Side-chain swaps in a nanobody against a nucleotidyltransferase

The target is a nucleotidyltransferase: MKEDSVYLNHILDSIKNVFSDTKNFTLEKFLGNRQVKDAVTRNVEIIGEAVKRLSKETQQDYSDVPWQKIARTRDMLIHHYFDVDDQQLWKIVEDDLPKLKVSIEKILNKNI

The starting nanobody, numbered sequentially along its chain: EVQLVESGGGLVQAGGSLRLSCVASGIDISNARLAWYRQPPGNERDWVATISPSKTGYADSVKGRFTVSRDNAKNTLYLQMNSLEPEDTATYYCWDVGGDIWGQGTLVTVSS

A model of the two together, with the target as the first chain:
């Protein structure tokens, strides 16, 4: 409960970093920029780790968020860093992280 | 200063159409990642559509009925909404994802 706000803010900060690093990027520009890819990968790892530390109560109260999928992505990055598909990472940036940001902000505004 | 201002909402019969506008100032939207979200009464904000330099994306519930577009000369984001259903009733927000700026919203009410 009290620790959840720490982890929720870590998730939010990491999402904001990804958005700043990829601002005005196309997929083509992302694929050609190793430094930005590495920065995005690091932030997604932080997000997944913070999700794994959230209380089960919070995860159950907001079960429409795919908490397990997010945490699994972090596990993939740690154990199989060679197999991270750049196009899949870009899909996370474009599709998943904006939705997650809105969800995290809602949780922070309601409960913490 | 950056501002996003939505307009074009109103009361419409089921099966009807509306076109929402989001006029941006203080930023150039040509290469921005922009999104439409909606908040049904008493509910959370839900993703509707995203437009980036490389692609568009839609929530399953609006795919085929809604079209997101932009007019760079007018610095304006649009959402064309066709075949409206009562479940589309919500306040619609535009969001500059990279800059993290939200508009104030425009209300759409779809009556049966």
């Amino acid at each position: 409960m009290k620790e959840d706000s720490v982890y929720l803010n870590h998730i939010l900060d990491s999402i904001k970093n990804v958005f700043s690093d990829t601002k005005n990027f196309t997929l083509e520009k992302f694929l050609g920029n190793r430094q930005v890819k590495d920065a995005v990968t690091r932030n997604v790892e932080i997000i997944g780790e913070a999700v794994k530390r959230l209380s089960k109560e919070t995860q159950q109260d907001y079960s429409d968020v795919p908490w397990q999928k997010i945490a699994r992505t972090r596990d993939m990055l740690i154990h199989h860093y060679f197999d991270v598909d750049d196009q899949q990472l870009w899909k996370i940036v474009e599709d998943d992280l904006p939705k997650l940001k809105v969800s995290i902000e809602k949780i922070l505004n309601k409960n913490i | 200063e950056v501002q996003l201002v939505e307009s074009g909402g109103g009361l419409v019969q089921a099966g009807g159409s509306l076109r929402l506008s989001c006029v941006a100032s203080g930023i150039d939207i040509s290469n921005a990642r922009l999104a439409w979200y909606r908040q049904p009464p008493g509910n959370e904000r839900d993703w509707v559509a995203t437009i980036s330099p490389s692609k568009t994306g839609y929530a399953d519930s609006v795919k085929g009925r809604f079209t997101v577009s932009r007019d760079n000369a007018k610095n304006t984001l649009y959402l064309q909404m066709n075949s409206l259903e009562p479940e589309d009733t919500a306040t619609y927000y535009c969001w500059d994802v990279g800059g993290d700026i939200w508009g104030q919203g425009t209300l759409v009410t779809v009556s049966s």

All structures and outcomes here are computed predictions, and none has been checked by experiment.

1. Q: What happens when the nanobody takes Arg33Thr in CDR1 and Gly99Arg in CDR3? A: The pair is expected to hurt badly. In the starting design, which is the first baseline, Arg33 grazes the target's Phe19, Thr22, Trp90, Val93 and Glu94, while Gly99 just reaches its Lys23. The variant cannot be placed reliably on the target, so its contacts are unknown, and neither swap can be blamed alone.

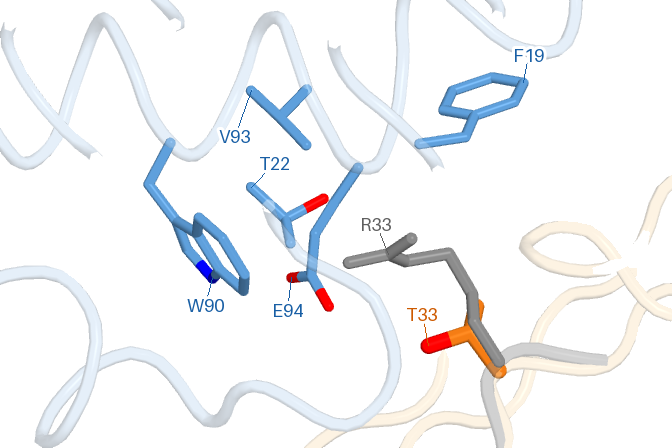
Arg33Thr is overlaid on the baseline pose near target Phe19, Trp90 and Glu94, with the old side chain gray, the new one orange and target residues blue. Here and below, any dashes link polar atoms that lie close in one sampled model; the discussion ignores those that don't recur across predictions.

2. Q: How do Val97Phe and Asp100Tyr, both in CDR3, fare together? A: They are predicted to be very harmful. The binder's Val97 rests against target Phe19 and Pro98, and its Asp100 forms a salt bridge with target Lys101, though close to the like-charged Glu105. With two aromatic rings in their place, no dependable binding mode emerges. Crowding at 97 or the loss of the charge pair could be responsible.

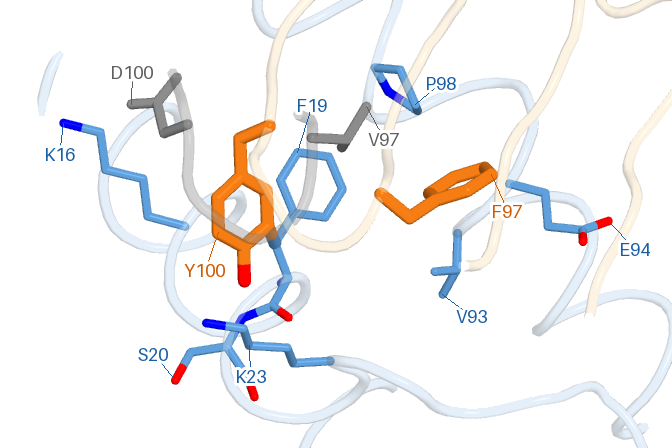
Val97Phe and Asp100Tyr are shown with target residues including Phe19, Lys23 and Pro98.

3. Q: What does Arg33Trp do in CDR1? A: This swap is expected to hurt. It replaces a flexible, charged side chain with a rigid ring beside the target's largely hydrophobic patch of Phe19, Trp90 and Val93, which the arginine only skims. The chemistry looks reasonable, but the variant's position on the target is uncertain, and the contacts do not explain the result.

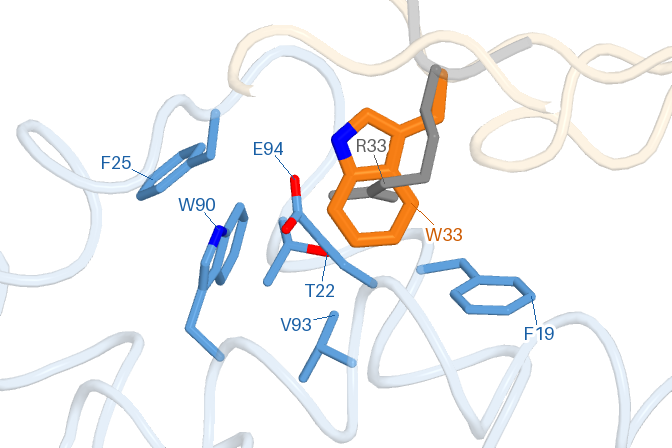
Arg33Trp appears beside target Phe19, Trp90, Val93 and Glu94.

4. Q: What is the effect of Gly98Arg in CDR3? A: It is predicted to be very harmful to this baseline. Gly98 makes only glancing contact with target Phe19 and Lys23, and with a long, positive side chain there, the nanobody has no convincing fit. There are no trustworthy new contacts to show why.

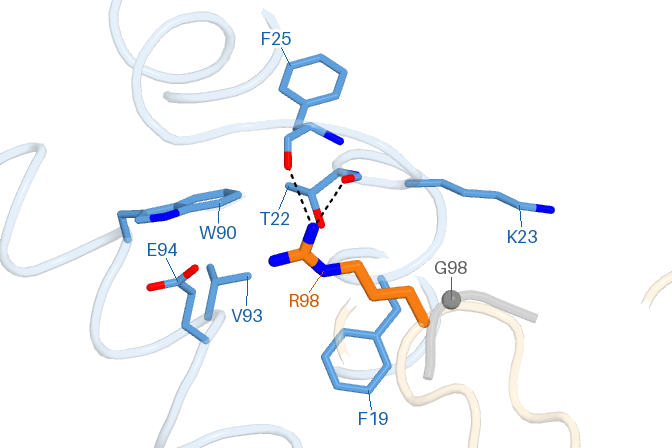
Gly98Arg is drawn with target residues including Phe19, Thr22, Lys23 and Phe25.

5. Q: What comes of pairing Ser52Asp in CDR2 with Trp95Ile in CDR3? A: The combination is expected to hurt a great deal. Ser52 hydrogen-bonds to target Glu94, and Trp95 spreads across target Phe19, Pro98, Lys101 and Val102. The variant lacks a reliable pose. Aspartate may repel Glu94, and isoleucine may be too small to cover the tryptophan's surface, but the trial does not separate these possibilities.

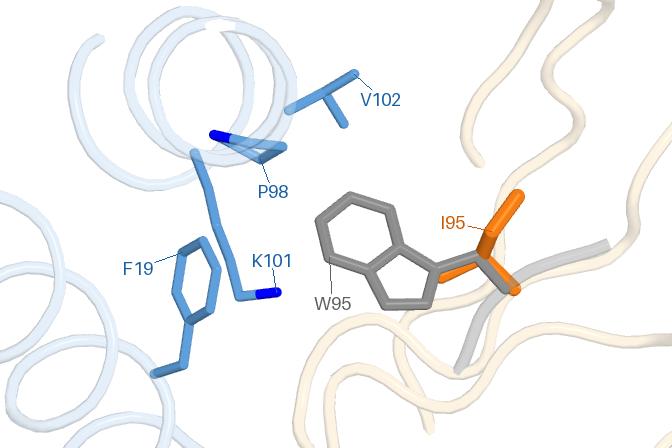
Trp95Ile is superimposed on the baseline pose among target Phe19, Pro98, Lys101 and Val102.

6. Q: How does the design respond to Ser54Arg in CDR2? A: The swap is predicted to be strongly harmful. Ser54 lies at the fringe of target Trp90 and Glu94. An arginine could in principle pair with that glutamate, yet no clear arrangement of the complex results. Perhaps this turn of the loop suits only a small side chain.

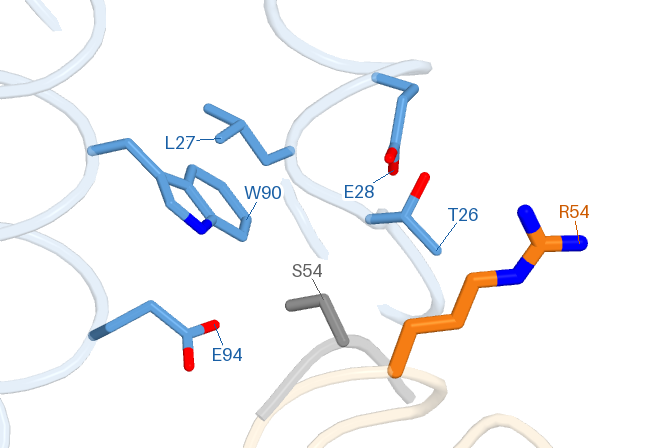
Ser54Arg is seen with target Thr26, Leu27, Glu28, Trp90 and Glu94.

7. Q: What about Gly98Tyr in CDR3? A: It is expected to hurt, though less than arginine does in trial 4. The glycine's faint contact with target Phe19 and Lys23 gives way to an uncertain placement, which leaves the cause open. The starting design is still the baseline.

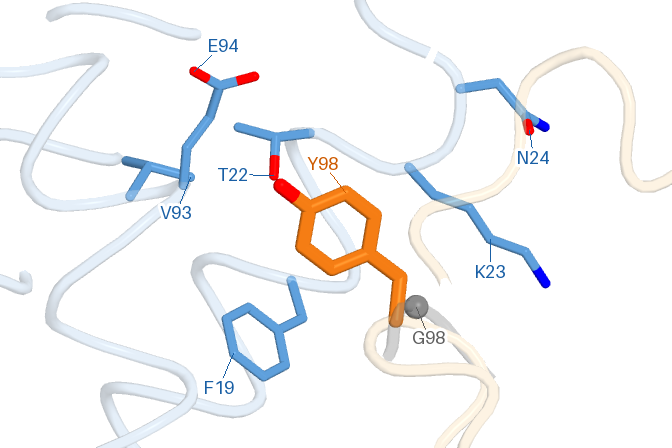
Gly98Tyr is shown near target Phe19, Thr22, Lys23 and Asn24.

8. Q: What happens with Arg33Trp in CDR1 and Ser52Thr in CDR2 together? A: The pair is expected to help, and both swaps enter the baseline. Where arginine only brushes the surface, Trp33 settles against target Trp90, Val93 and Glu94. Thr52 keeps the serine's hydrogen bond to Glu94 and also presses against that residue. Since Arg33Trp alone hurts in trial 3, the threonine makes the difference, possibly because its extra methyl group helps seat the ring's surroundings. Whether Ser52Thr would help without the tryptophan is unknown.

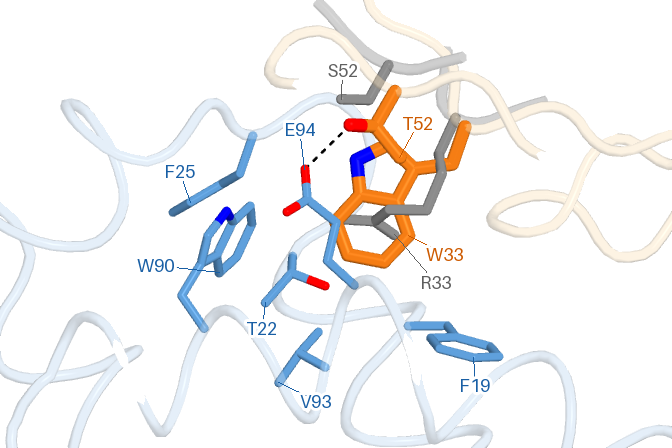
Arg33Trp and Ser52Thr appear with target Phe19, Trp90, Val93 and Glu94.

9. Q: What does Ile29Val in CDR1 do to this baseline? A: It is predicted to be harmful. Neither isoleucine nor valine keeps a lasting contact with the target here, but the binder's Pro53 loses its contact with target Thr26. Removing one carbon may alter the nanobody's internal packing and shift the neighbouring loop.

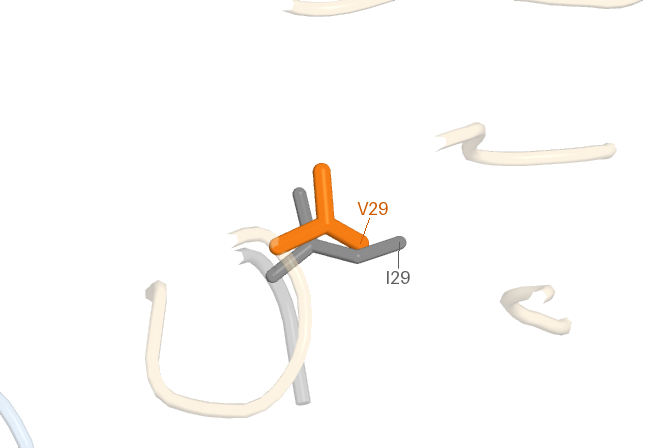
Ile29Val is shown with no target residue near enough to draw.

10. Q: How does Asn31Asp in CDR1 fare? A: This swap is expected to hurt severely. Asn31 leans on Asn24 in a target loop, whereas the aspartate variant has no dependable placement. The two side chains are almost the same shape, so the likely cause is the new negative charge or the loss of the amide's hydrogen-bond donor.

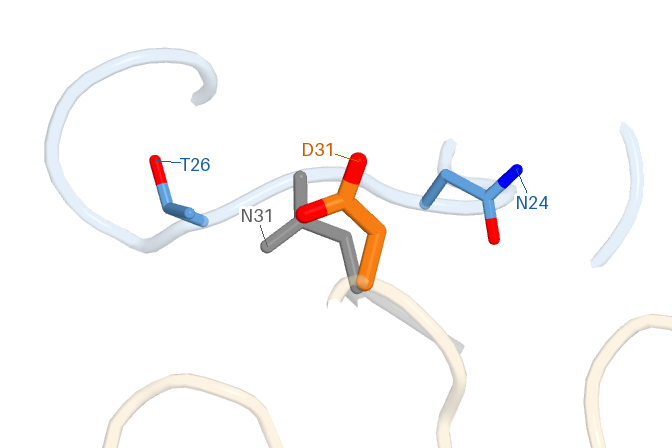
Asn31Asp is drawn beside target Asn24 and Thr26.

11. Q: What follows from Val97Leu in CDR3? A: The change is predicted to be very harmful. Val97 sits against target Phe19 and Pro98, and with leucine the complex is no longer well defined. Both side chains are hydrophobic, which suggests that this site depends on valine's compact, beta-branched shape.

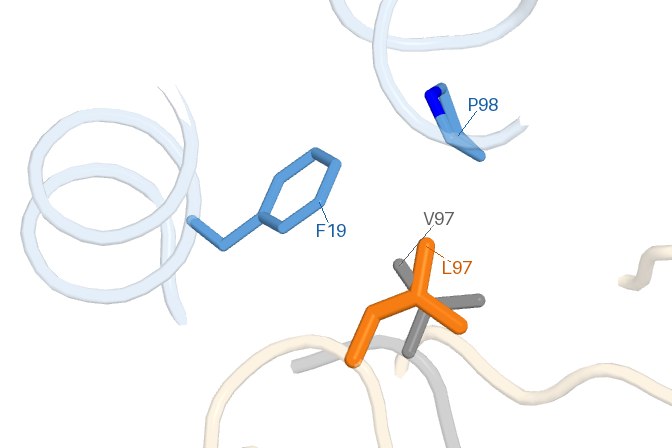
Val97Leu appears next to target Phe19 and Pro98.

12. Q: What results from Trp33Phe in CDR1 with Ser54Arg in CDR2? A: Together they are expected to hurt greatly. In this baseline, Trp33 lies against target Trp90, Val93 and Glu94, and Ser54 hydrogen-bonds to Glu94. The variant finds no reliable fit. Ser54Arg is a suspect, given trial 6 and the missing hydroxyl, but the smaller ring at 33 may also contribute.

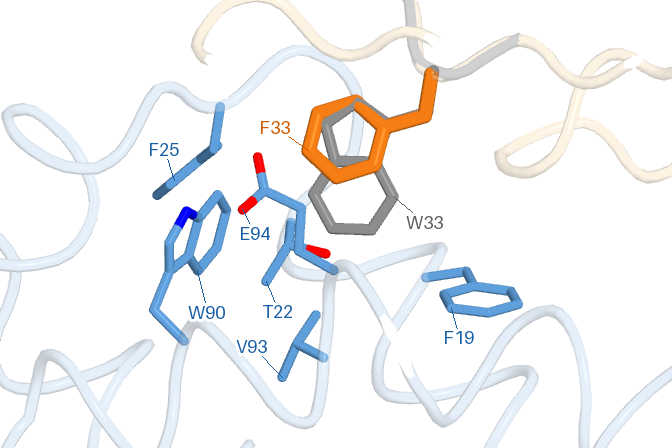
Trp33Phe is overlaid on the baseline pose by target Phe19, Trp90, Val93 and Glu94.

13. Q: How do Asn31Thr in CDR1 and Asp100Ser in CDR3 work together? A: They are predicted to be highly harmful. The swaps replace the binder's partners for target Asn24 and Lys101, and the resulting pose is doubtful. Serine would ease any repulsion from target Glu105, but it cannot keep the salt bridge to Lys101. Either swap could account for the loss.

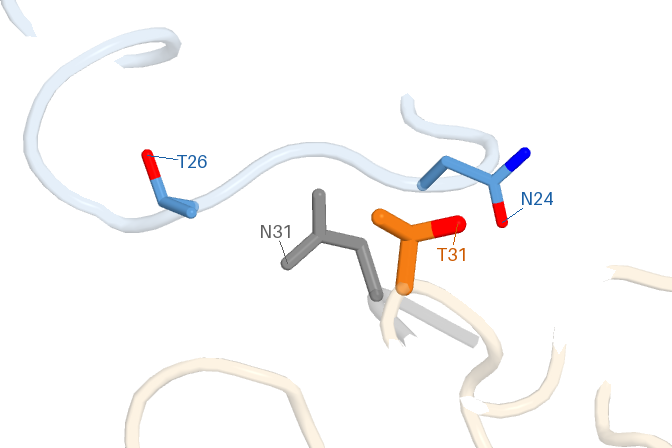
Asn31Thr is shown with target Asn24 and Thr26.

14. Q: What does Gly98Arg in CDR3 do to the current baseline? A: It is expected to help greatly, and it is carried forward. Where glycine scarcely meets the target, Arg98 lies along Phe19, Thr22 and Lys23 and hydrogen-bonds to the backbone of target Thr22 and Phe25. Arginine's long stem and multiple donors seem well suited to this spot, where a helix ends in a loop. The gain comes even though binder Asn31 and Pro53 lose their contacts with target Asn24 and Thr26. The same swap is very harmful in trial 4, so its value depends on Trp33, Thr52 or both. One possible reason is that the original Arg33 puts a competing positive charge over the same patch.

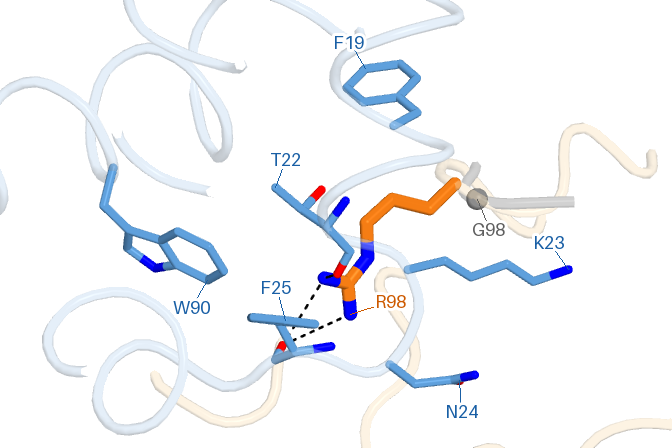
Gly98Arg is seen among target Phe19, Thr22, Lys23, Asn24 and Phe25.

15. Q: What is the effect of Arg98Trp in CDR3? A: The swap is predicted to be harmful. Tryptophan still covers target Phe19, Thr22 and Lys23, adds Asn24 and makes a hydrogen bond to Thr22. However, the arginine's bonding to the backbone of both Thr22 and Phe25 is not reproduced, and it appears to be worth more than the broader contact.

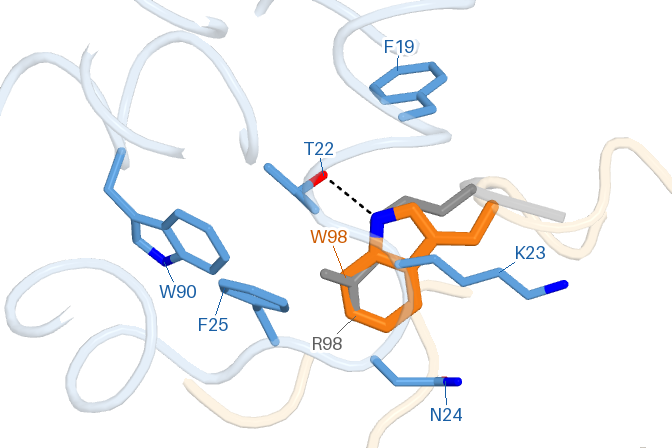
Arg98Trp is drawn with target Phe19, Thr22, Lys23, Asn24 and Phe25.

16. Q: What happens when Val97Phe and Arg98Trp are combined in CDR3? A: The pair is expected to hurt badly. The baseline has Val97 against target Phe19 and Pro98 and Arg98 bonded to the target's backbone, while the variant cannot be positioned with any certainty. Arg98Trp alone costs less, so phenylalanine adds to the damage, probably by being too bulky.

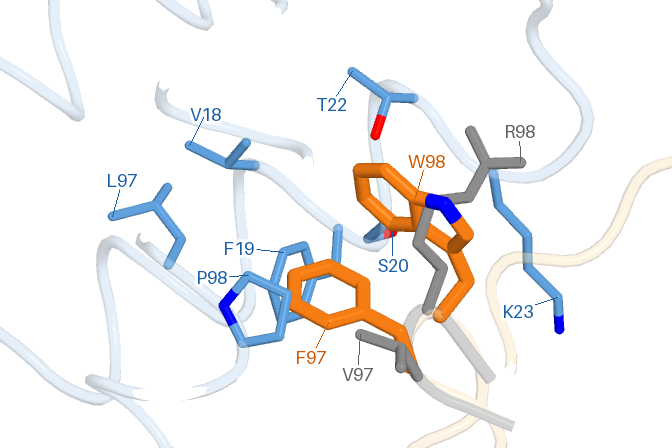
Val97Phe and Arg98Trp are superimposed on the baseline pose near target Phe19, Thr22, Lys23 and Pro98.

The best design overall is that of trial 14, which carries Arg33Trp, Ser52Thr and Gly98Arg and is predicted to be far better than the start: EVQLVESGGGLVQAGGSLRLSCVASGIDISNAWLAWYRQPPGNERDWVATITPSKTGYADSVKGRFTVSRDNAKNTLYLQMNSLEPEDTATYYCWDVRGDIWGQGTLVTVSS

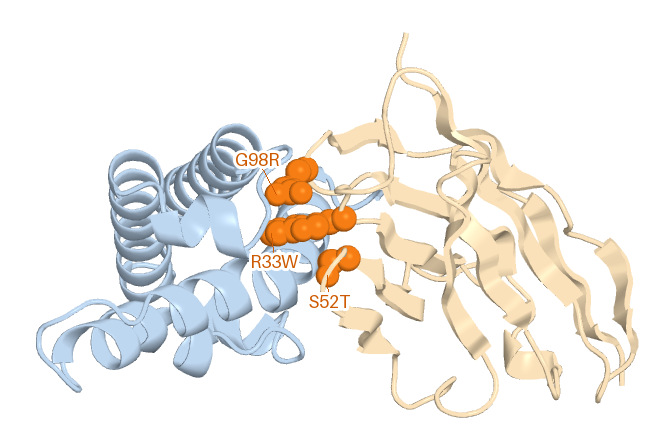
The whole final complex is shown with the target pale blue, the binder pale orange and the side chains from Arg33Trp, Ser52Thr and Gly98Arg as orange spheres.

Q: What does this target want from a binder? A: The predictions favor hydrophobic cover for its helices, bordered by well-placed polar groups. In the confidently modelled final complex, binder Trp33 lays a large ring on target Phe19, Trp90, Val93 and Glu94, while Trp95 covers target Pro98, Lys101 and Val102. The compact Val97 fits against target Phe19 and Pro98. From the framework, Tyr37 and Trp102 meet target Val102, Trp47 meets Lys99, and Glu44 and the Arg45 backbone engage Lys106.

Around that core, the predictions favor small hydroxyl side chains at binder positions 52 and 54 to bond with target Glu94, and an arginine at 98 to reach the backbone of target Thr22 and Phe25. Binder Lys55 and Asp100 supply salt bridges to target Asp95 and Lys101. Trp33, Thr52 and Arg98 are best kept as a set, since Arg33Trp and Gly98Arg are each expected to hurt when made alone in the starting design.

The predictions argue against larger side chains at binder position 97, arginine at 54, aromatic rings at 98, aspartate at 31 and trimming Ile29 to valine. Shrinking Trp33 or Trp95, putting an acid at 52 or removing the charge at 100 also looks risky, although that evidence comes only from paired swaps.